# A minibinder against a probable molybdenum cofactor guanylyltransferase

The starting design was an 88-residue helical minibinder that lay against a probable molybdenum cofactor guanylyltransferase from the Bacteroidota/Chlorobiota group. All structures and binding effects described here were predicted by computer, and none was measured experimentally.

Target sequence: MDYKNEKMNGYILAGGKSTRMGMDKGLMMLKGKAIIQHIIEQTTPLMGNVIIVSNDIEYEKFGLKVIGDIIKDIGPAGGIHAAMSDMQINRSFIVSCDMPFVTPDSIEFMLRQAEDFQITLPVHNGKVQTLFGIYSKDCLDNWAKLIEQGIVKLQEMILHFKLKKINVDNNELFNDLLFTNINDKNDYNAILKQSNYGN

Starting binder sequence: NEYEEMRKEVKEVLKQAEKLLELAKGSEYYEDLADGVIVIWIFDLLDEMPDDDKESKKLIEKFLEKHPDVKEAFDEQYKIVEKRLKNQ

Structure prediction before any mutation:
């Protein structure tokens, strides 16, 4: 049977608190479209269904299923928990809307890496990228137990599972801009420093 | 003090933005940086600064005047943010 051709579902984590200016950053415009619309467009051709994880009903305007956190106010660990609870098949792709420079080729590369692991994530510049990769539904019970124990930092949580790490530092599909968090100016320092060094 | 720290942060962020724009000039990434990333960085600065910090606002205004494509994207986003705040 052609099991490898079955598409995963995708979950876009758009759960953030509004700034004091009153807008969720996933709804801010980038090149004339909302940030989340760019990510929807990058994921939809590769996925069976795309689901938005957010507590803000404004995301319903994009015409996709929207689910909220079941366990609230614990950051992205809650969004992943909600995605795992919603999963109908064992594995799904999870991506943050804070990383608007993801590409279909980078996503497809990750989908091809799926094997018998609970979590499959890329490693870039020595850092595991927890909000761009494959998570399985069978993590759910232990994920919830870690949350109950007060363990909610993703870098710690993922170590409790069968984790596949894929180093992508020399992969042309993954440049430094791809993994940058649009909210973290320090993520761009390496790009700036490397360019200055080349002078 | 709070105003001096804010002014230093604004100068550093705008300096980084200038370097990113120059580095990306003529590349496929320019529009993403100019219309997206840098606009969002500016909104973060405005969100952090005191409402009466005129010196920091002048630095941002000067940067936007120097970079018309960034300014155009910023002005469009600002209208959306302003409208949402009034409707709350």
């Amino acid at each position: 049977m052609d099991y490898k051709n079955e598409k995963m579902n995708g979950y876009i984590l758009a759960g953030g608190k509004s700034t004091r200016m009153g807008m969720d950053k996933g709804l801010m415009m980038l090149k004339g479209k909302a940030i989340i619309q760019h990510i929807i467009e990058q994921t939809t051709p590769l996925m069976g269904n795309v689901i938005i994880v957010s507590n803000d009903i404004e995301y319903e305007k994009f015409g996709l299923k929207v689910i909220g956190d079941i366990i609230k106010d614990i950051g992205p660990a809650g969004g992943i928990h909600a995605a795992m609870s919603d999963m109908q098949i064992n594995r799904s792709f999870i991506v943050s809307c804070d990383m608007p420079f993801v590409t279909p080729d980078s996503i497809e590369f990750m989908l091809r890496q799926a094997e018998d692991f609970q979590i499959t994530l890329p490693v870039h510049n020595g850092k595991v990228q927890t909000l761009f990769g494959i998570y399985s539904k069978d993590c759910l019970d232990n994920w919830a137990k870690l949350i109950e124990q007060g363990i909610v930092k993703l870098q710690e949580m993922i170590l409790h599972f069968k984790l596949k790490k894929i180093n992508v530092d020399n992969n042309e599909l993954f440049n430094d801009l791809l993994f940058t968090n649009i909210n973290d100016k320090n993520d761009y320092n390496a790009i700036l420093k490397q360019s200055n060094y080349g002078n | 003090n709070e105003y001096e720290e804010m002014r230093k942060e604004v100068k550093e962020v705008l300096k980084q933005a200038e370097k990113l724009l120059e580095l990306a000039k003529g590349s496929e990434y320019y529009e993403d940086l100019a219309d997206g990333v840098i606009v969002i960085w500016i909104f973060d600065l405005l969100d952090e600064m005191p409402d009466d910090d005129k010196e920091s606002k002048k630095l941002i205004e000067k940067f936007l005047e120097k970079h018309p494509d960034v300014k155009e994207a910023f002005d469009e986003q600002y209208k959306i943010v302003e409208k949402r705040l009034k409707n709350q």

Binder helix 2 formed the middle of the interface. Its Val37, Ile40, Trp41 and Phe43 covered a largely hydrophobic surface that included target Met21, Met28, Ile182 and Tyr188. Its Asp32, Asp44 and Asp47 formed salt bridges with target Lys31, Lys25 and Arg20, respectively. Binder helix 1 rested against target Lys185, Tyr188 and Leu192, while helix 4 lay along target Met21, Met23, Met28 and Met29.

Each candidate was made from, and compared with, the best design so far, called the reference.

## Helix 2 and the target's Arg20 loop

The first candidate combined Glu48→Asp and Leu85→Val, and predicted binding was essentially unchanged. Either acid at binder position 48 only grazed target Arg20. On helix 4, the shorter valine gave up most of leucine's contact with target Met21, suggesting that this contact was dispensable.

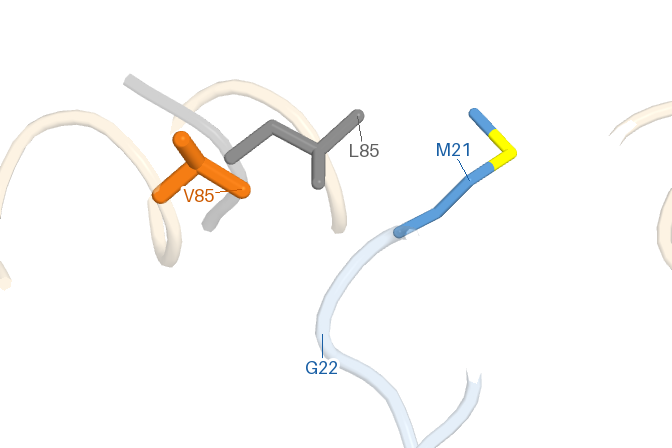
Leu85→Val near target Met21 and Gly22, with the old side chain in gray, the new one in orange and target residues in blue. Only one of the repeated predictions is pictured each time, with dashes for its possible hydrogen bonds; the text follows the consensus of the predictions, so the two can differ.

Glu31→Gln with Met49→Gln ranked level with the reference. Binder residue 31 stayed at the fringe of target Lys31. Loop residue 49 kept its hydrogen bond to target Arg20, a bond made through the binder backbone and so available with either side chain.

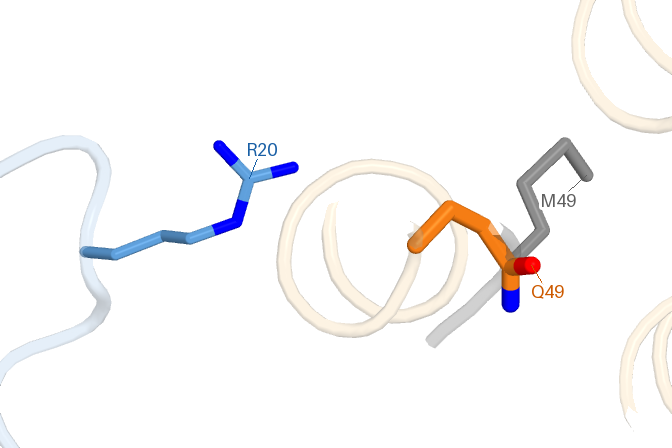
Met49→Gln beside target Arg20.

Leu33→Glu, on helix 2, brought neither a predicted gain nor a loss. Leucine had made no lasting contact, whereas glutamate hydrogen-bonded to target His38 and lay against Pro100 and Phe101. The binder shifted, however, and lost contacts that included its Tyr29 against target Leu177, so gains and losses may have cancelled.

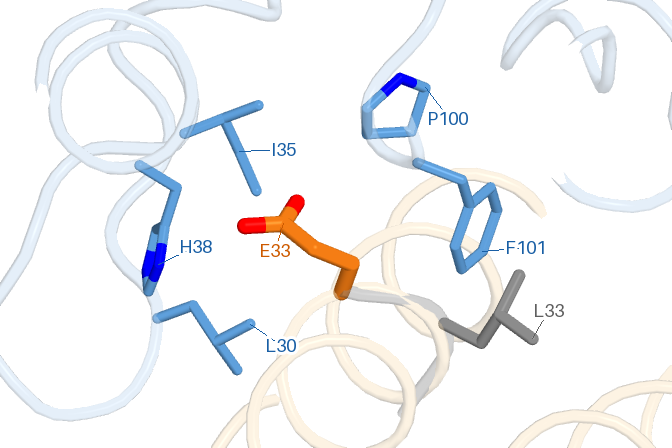
Leu33→Glu among target Leu30, Ile35, His38, Pro100 and Phe101, with the old binder overlaid on the new pose.

Ile40→Pro with Phe43→Ile came out behind in the prediction. Binder Ile40 had rested on target Met28 and Ile182, and binder Phe43 on target Met21 and Met28, but the candidate could not be placed reliably. Proline may have distorted helix 2, and isoleucine may have covered the methionines poorly. Their effects could not be separated.

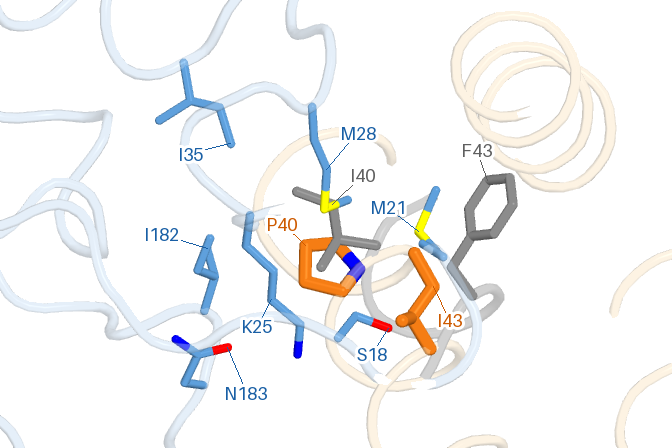
Ile40→Pro and Phe43→Ile facing target residues including Met21, Lys25, Met28 and Ile182.

## The binding face of helices 1 and 2

Leu20→Met left predicted affinity about where it was. From helix 1, methionine reached the same target residues as leucine, Tyr188 and Leu192, as might be expected of a flexible hydrophobic side chain of similar size.

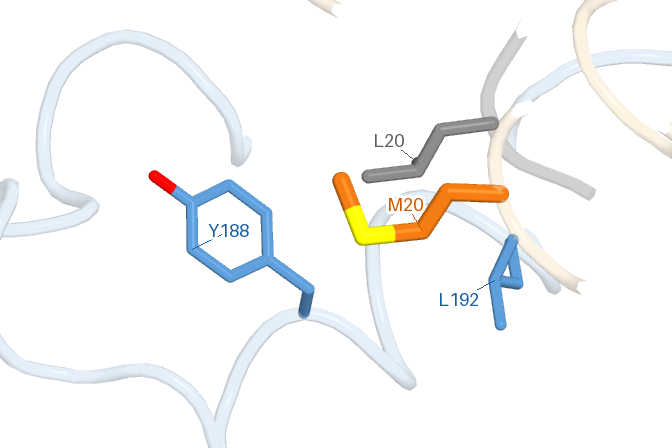
Leu20→Met against target Tyr188 and Leu192.

Gln16→Ile with Asp47→Gln ranked about the same as the reference. Binder position 16 lost its faint contact with target Lys185 and Asn189. Binder Gln47 gave up the salt bridge to target Arg20, but kept its own backbone bond to that residue and hydrogen-bonded to target Thr19. A negative charge there appeared unnecessary in this pose.

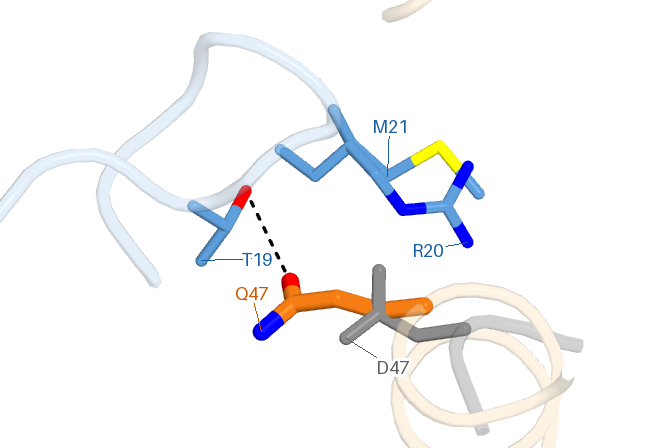
Asp47→Gln beside target Thr19, Arg20 and Met21.

With Asp35→Gly, predicted binding held steady. The helix 2 aspartate had only skirted target Met29 and Lys31, and glycine was similarly marginal to target Met29 and Leu30. Removing the side chain probably cost little because it had done little at the interface.

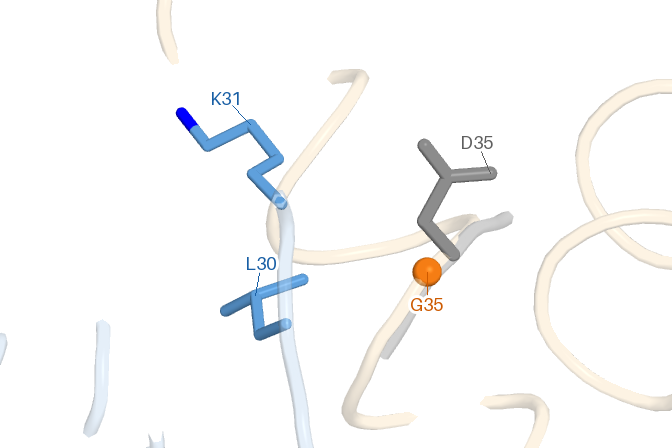
Asp35→Gly near target Leu30 and Lys31.

Trp41→Leu was expected to reduce affinity. The tryptophan on helix 2 had lain against target Lys185 and Tyr188, and with leucine no dependable binding arrangement emerged. The broad indole ring probably covered the lysine's carbon chain and the tyrosine in a way that a smaller hydrophobic group could not.

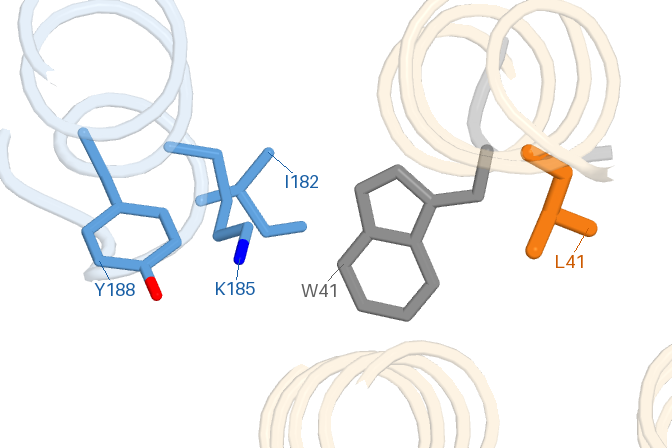
Trp41→Leu among target Ile182, Lys185 and Tyr188.

Leu20→Val made no appreciable difference to the prediction. Valine kept target Leu192 but no longer reached Tyr188. Meanwhile binder Lys19 and Leu23 settled against target Asn189, with Leu23 also meeting target Lys193, which may have compensated.

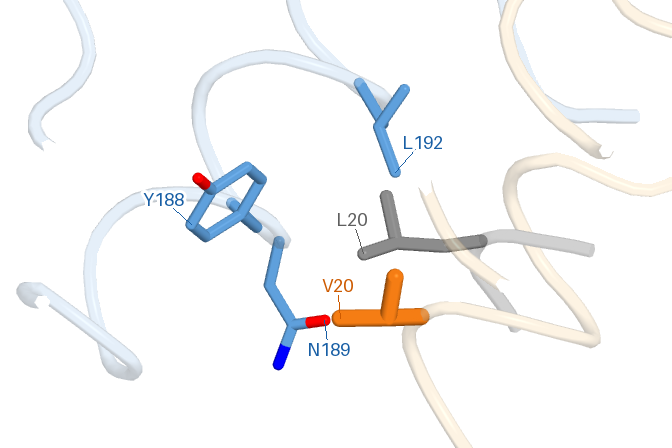
Leu20→Val near target Tyr188, Asn189 and Leu192.

Asp47→Ser ranked alongside the starting design, which was still the reference. Serine retained contact with target Thr19 but lost the salt bridge to Arg20 and the hydrogen bonds to Arg20 and Met21 in the same target loop. That elaborate polar network apparently added little net benefit.

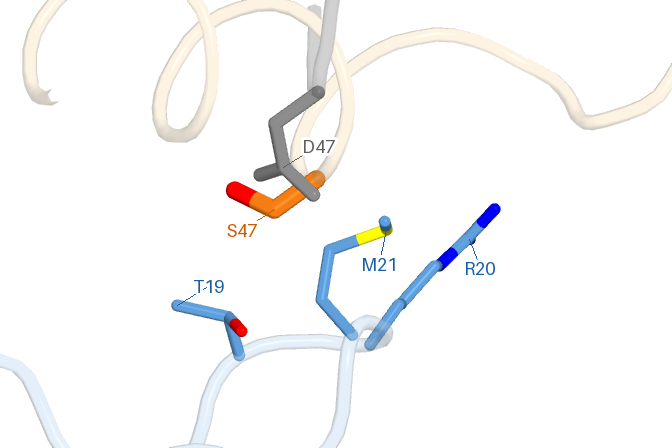
Asp47→Ser beside target Thr19, Arg20 and Met21.

## Helix 1 and the target's Lys185 region

Gln16→Asn produced a large predicted gain and became the reference. Glutamine had only brushed target Lys185 and Asn189. Asparagine, one methylene shorter, hydrogen-bonded to the backbone of target Lys185 and nestled against Tyr188.

The binder also shifted, and its Glu9 gained a salt bridge to target Lys185 and a hydrogen bond to target Asn186. Binder Leu20, Tyr29 and Asp32 parted from target Leu192, Leu177 and Phe101, respectively. The short amide plausibly helped seat helix 1 through a bond that the earlier isoleucine side chain could not make.

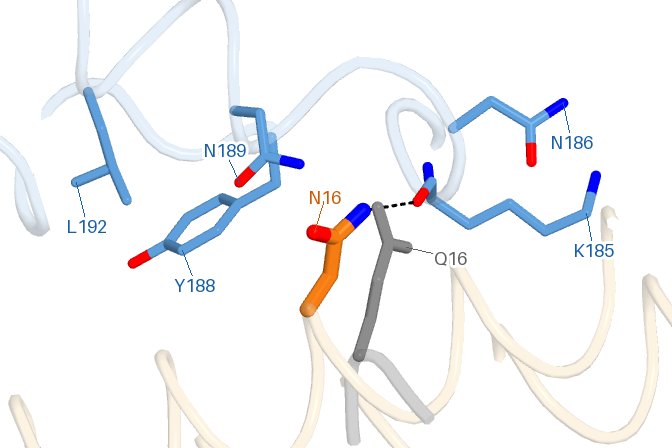
Gln16→Asn among target Lys185, Asn186, Tyr188, Asn189 and Leu192.

Glu12→Gln, made with Asn16 in place, was neutral in the prediction. Glutamate had hydrogen-bonded to target Asn189, while glutamine sat only loosely near target Asn186 and Asn189. That bond therefore seemed to contribute little.

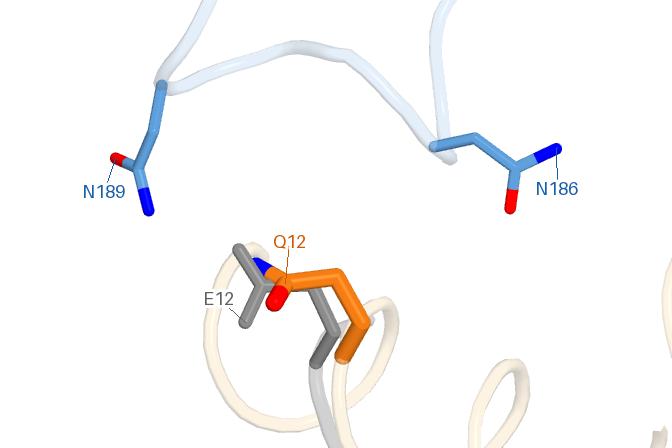
Glu12→Gln near target Asn186 and Asn189.

Predicted binding was weaker with Glu9→Arg. The substitution removed the salt bridge to target Lys185 and the hydrogen bond to target Asn186, and put a positive charge close to the lysine. Exchanging attraction for repulsion was the likely cause, and a new contact between binder Leu23 and target Leu177 did not make up for it.

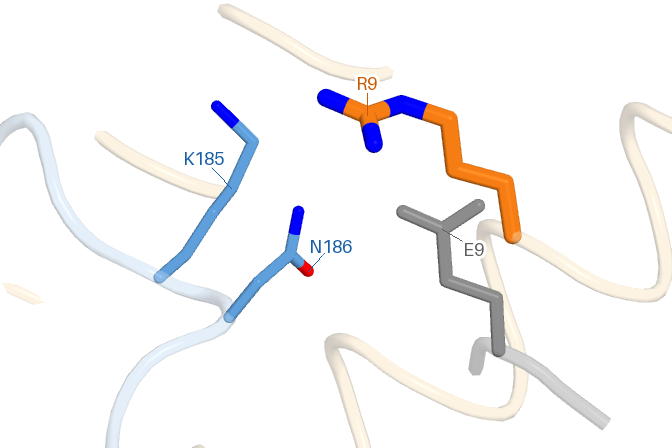
Glu9→Arg beside target Lys185 and Asn186.

## The C-terminal end of helix 2

Phe43→Tyr ranked far lower than the reference. Phenylalanine had rested on target Met21 in this pose, and tyrosine touched both Met21 and Met28. Elsewhere binder Gln77 gained a hydrogen bond to the backbone of target Met29, and binder Glu12 lost its bond to target Asn189. These contacts did not explain so large a loss, although a hydroxyl may be costly to bury among methionines.

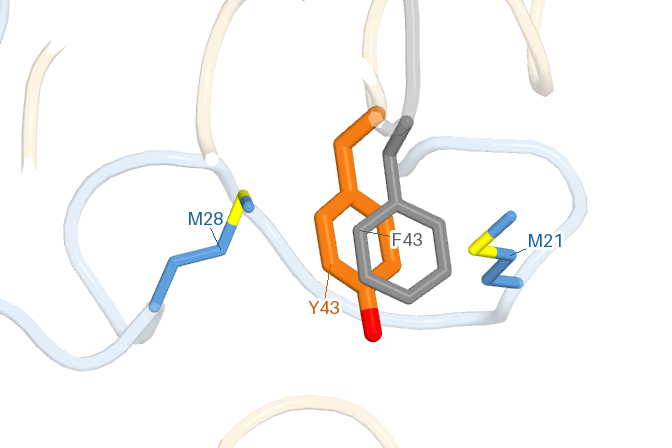
Phe43→Tyr against target Met21 and Met28.

Asp47→Gly gave a large predicted loss. Aspartate had leaned on target Arg20, which glycine scarcely reached. The binder shifted, breaking the hydrogen bonds from its Glu9 and Glu12 to target Asn186 and Asn189. Since glutamine and serine had been tolerated, glycine's flexibility may have mattered more than the missing charge. Those substitutions preceded Asn16, however, so the newer pose might also have depended more on aspartate.

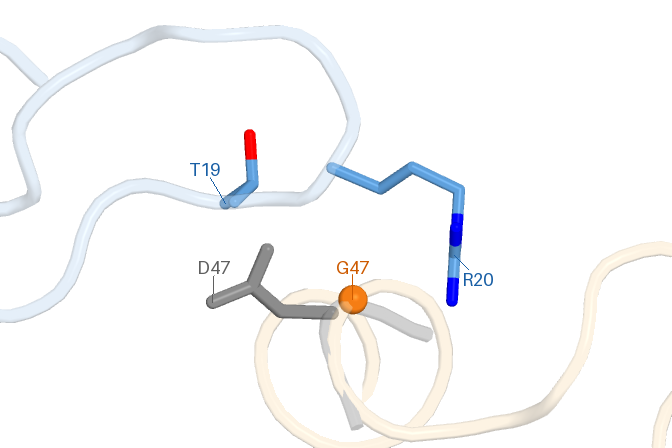
Asp47→Gly near target Thr19 and Arg20, with the old binder overlaid on the new pose.

## The interface rim and the surface around target Phe101

Tyr29→Asp with Tyr78→Glu came out ahead in the prediction, and both were carried into the new reference. Binder Tyr29 on helix 2 had just grazed target Gln42, while Tyr78 on helix 4 had no persistent partner. Neither new acid made steady contact, so the contacts offered no explanation and neither substitution could be credited alone.

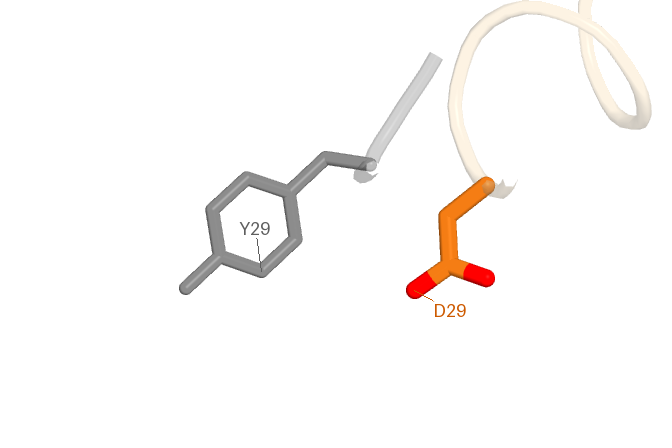
Tyr29→Asp with the old binder overlaid on the new pose and no target residue near enough to be drawn.

With Leu20→Tyr, predicted binding was much weaker. In the reference, leucine fitted among target Phe101, Thr180 and Tyr188. Tyrosine kept the first two but traded Tyr188 for target Leu177, and binder Asn16 lost its bond to the backbone of target Lys185. The bulky ring probably disturbed the seating of helix 1. Smaller methionine and valine had been tolerated, though in the earlier pose.

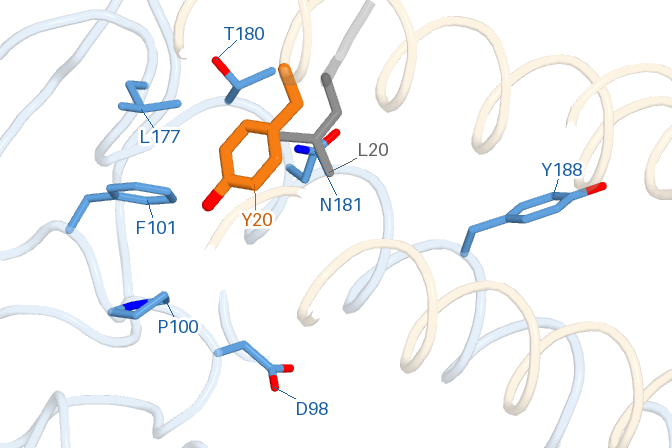
Leu20→Tyr among target residues including Phe101, Leu177, Thr180 and Tyr188.

Asp32→Ile was expected to enhance affinity and was kept. Aspartate had formed a salt bridge with target Lys31, whereas isoleucine lay against both that lysine and target Leu30. Binder Glu72 now paired with target Lys31, binder Glu78 paired with target Arg20, and binder Gln77 bonded to the backbone of target Met29. The losses included the bridge from binder Arg84 to target Glu58. The gain may have come from adding hydrophobic contact while another acid satisfied the lysine's charge.

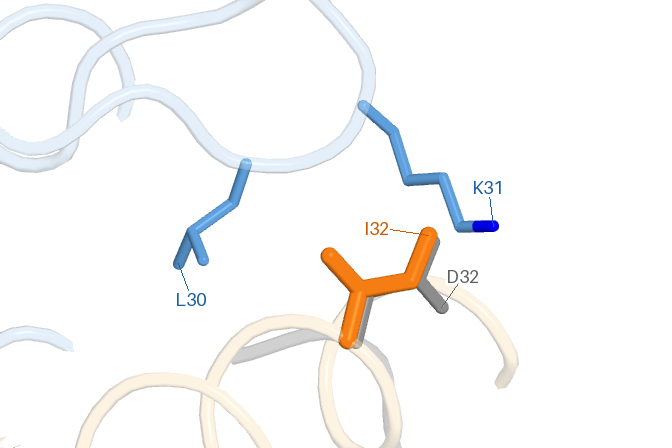
Asp32→Ile against target Leu30 and Lys31.

## The interface as a whole

The best design carried Gln16→Asn, Tyr29→Asp, Asp32→Ile and Tyr78→Glu. It ranked far higher than the starting design, and its interface was predicted with confidence.

Final binder sequence: NEYEEMRKEVKEVLKNAEKLLELAKGSEDYEILADGVIVIWIFDLLDEMPDDDKESKKLIEKFLEKHPDVKEAFDEQEKIVEKRLKNQ

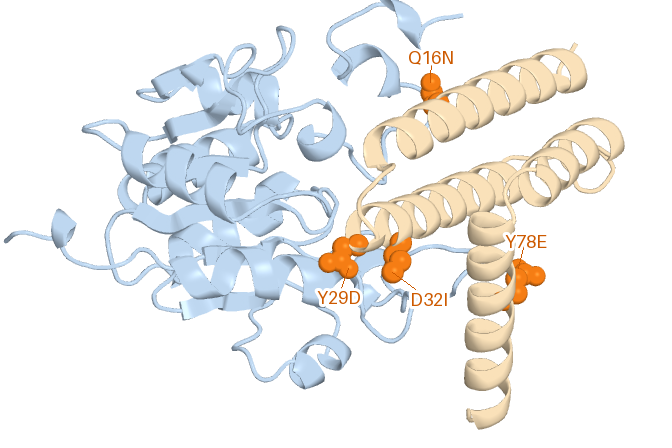
The whole final complex, with the target in pale blue, the binder in pale orange and side chains that differ from the start as orange spheres.

The predictions favored a hydrophobic face on binder helix 2, with Val37 and Ile40 against target Ile182, a large aromatic Trp41 over target Lys185 and Tyr188, and a nonpolar Phe43 ring on target Met21. At binder position 32, isoleucine was preferred to aspartate beside target Leu30 and Lys31.

On helix 1 they favored a short amide at position 16 to reach the backbone of target Lys185, an acid at position 9 to meet that lysine's charge, and a modestly sized hydrophobic residue at position 20. Acids at binder positions 29 and 78 were favored as a pair. In the best design, binder Asp44, Glu48, Glu72 and Glu78 complemented target Lys25, Lys185, Lys31 and Arg20, respectively.

The predictions argued against arginine at binder position 9, tyrosine at 20 or 43, leucine at 41, glycine at 47, and proline at 40 combined with isoleucine at 43.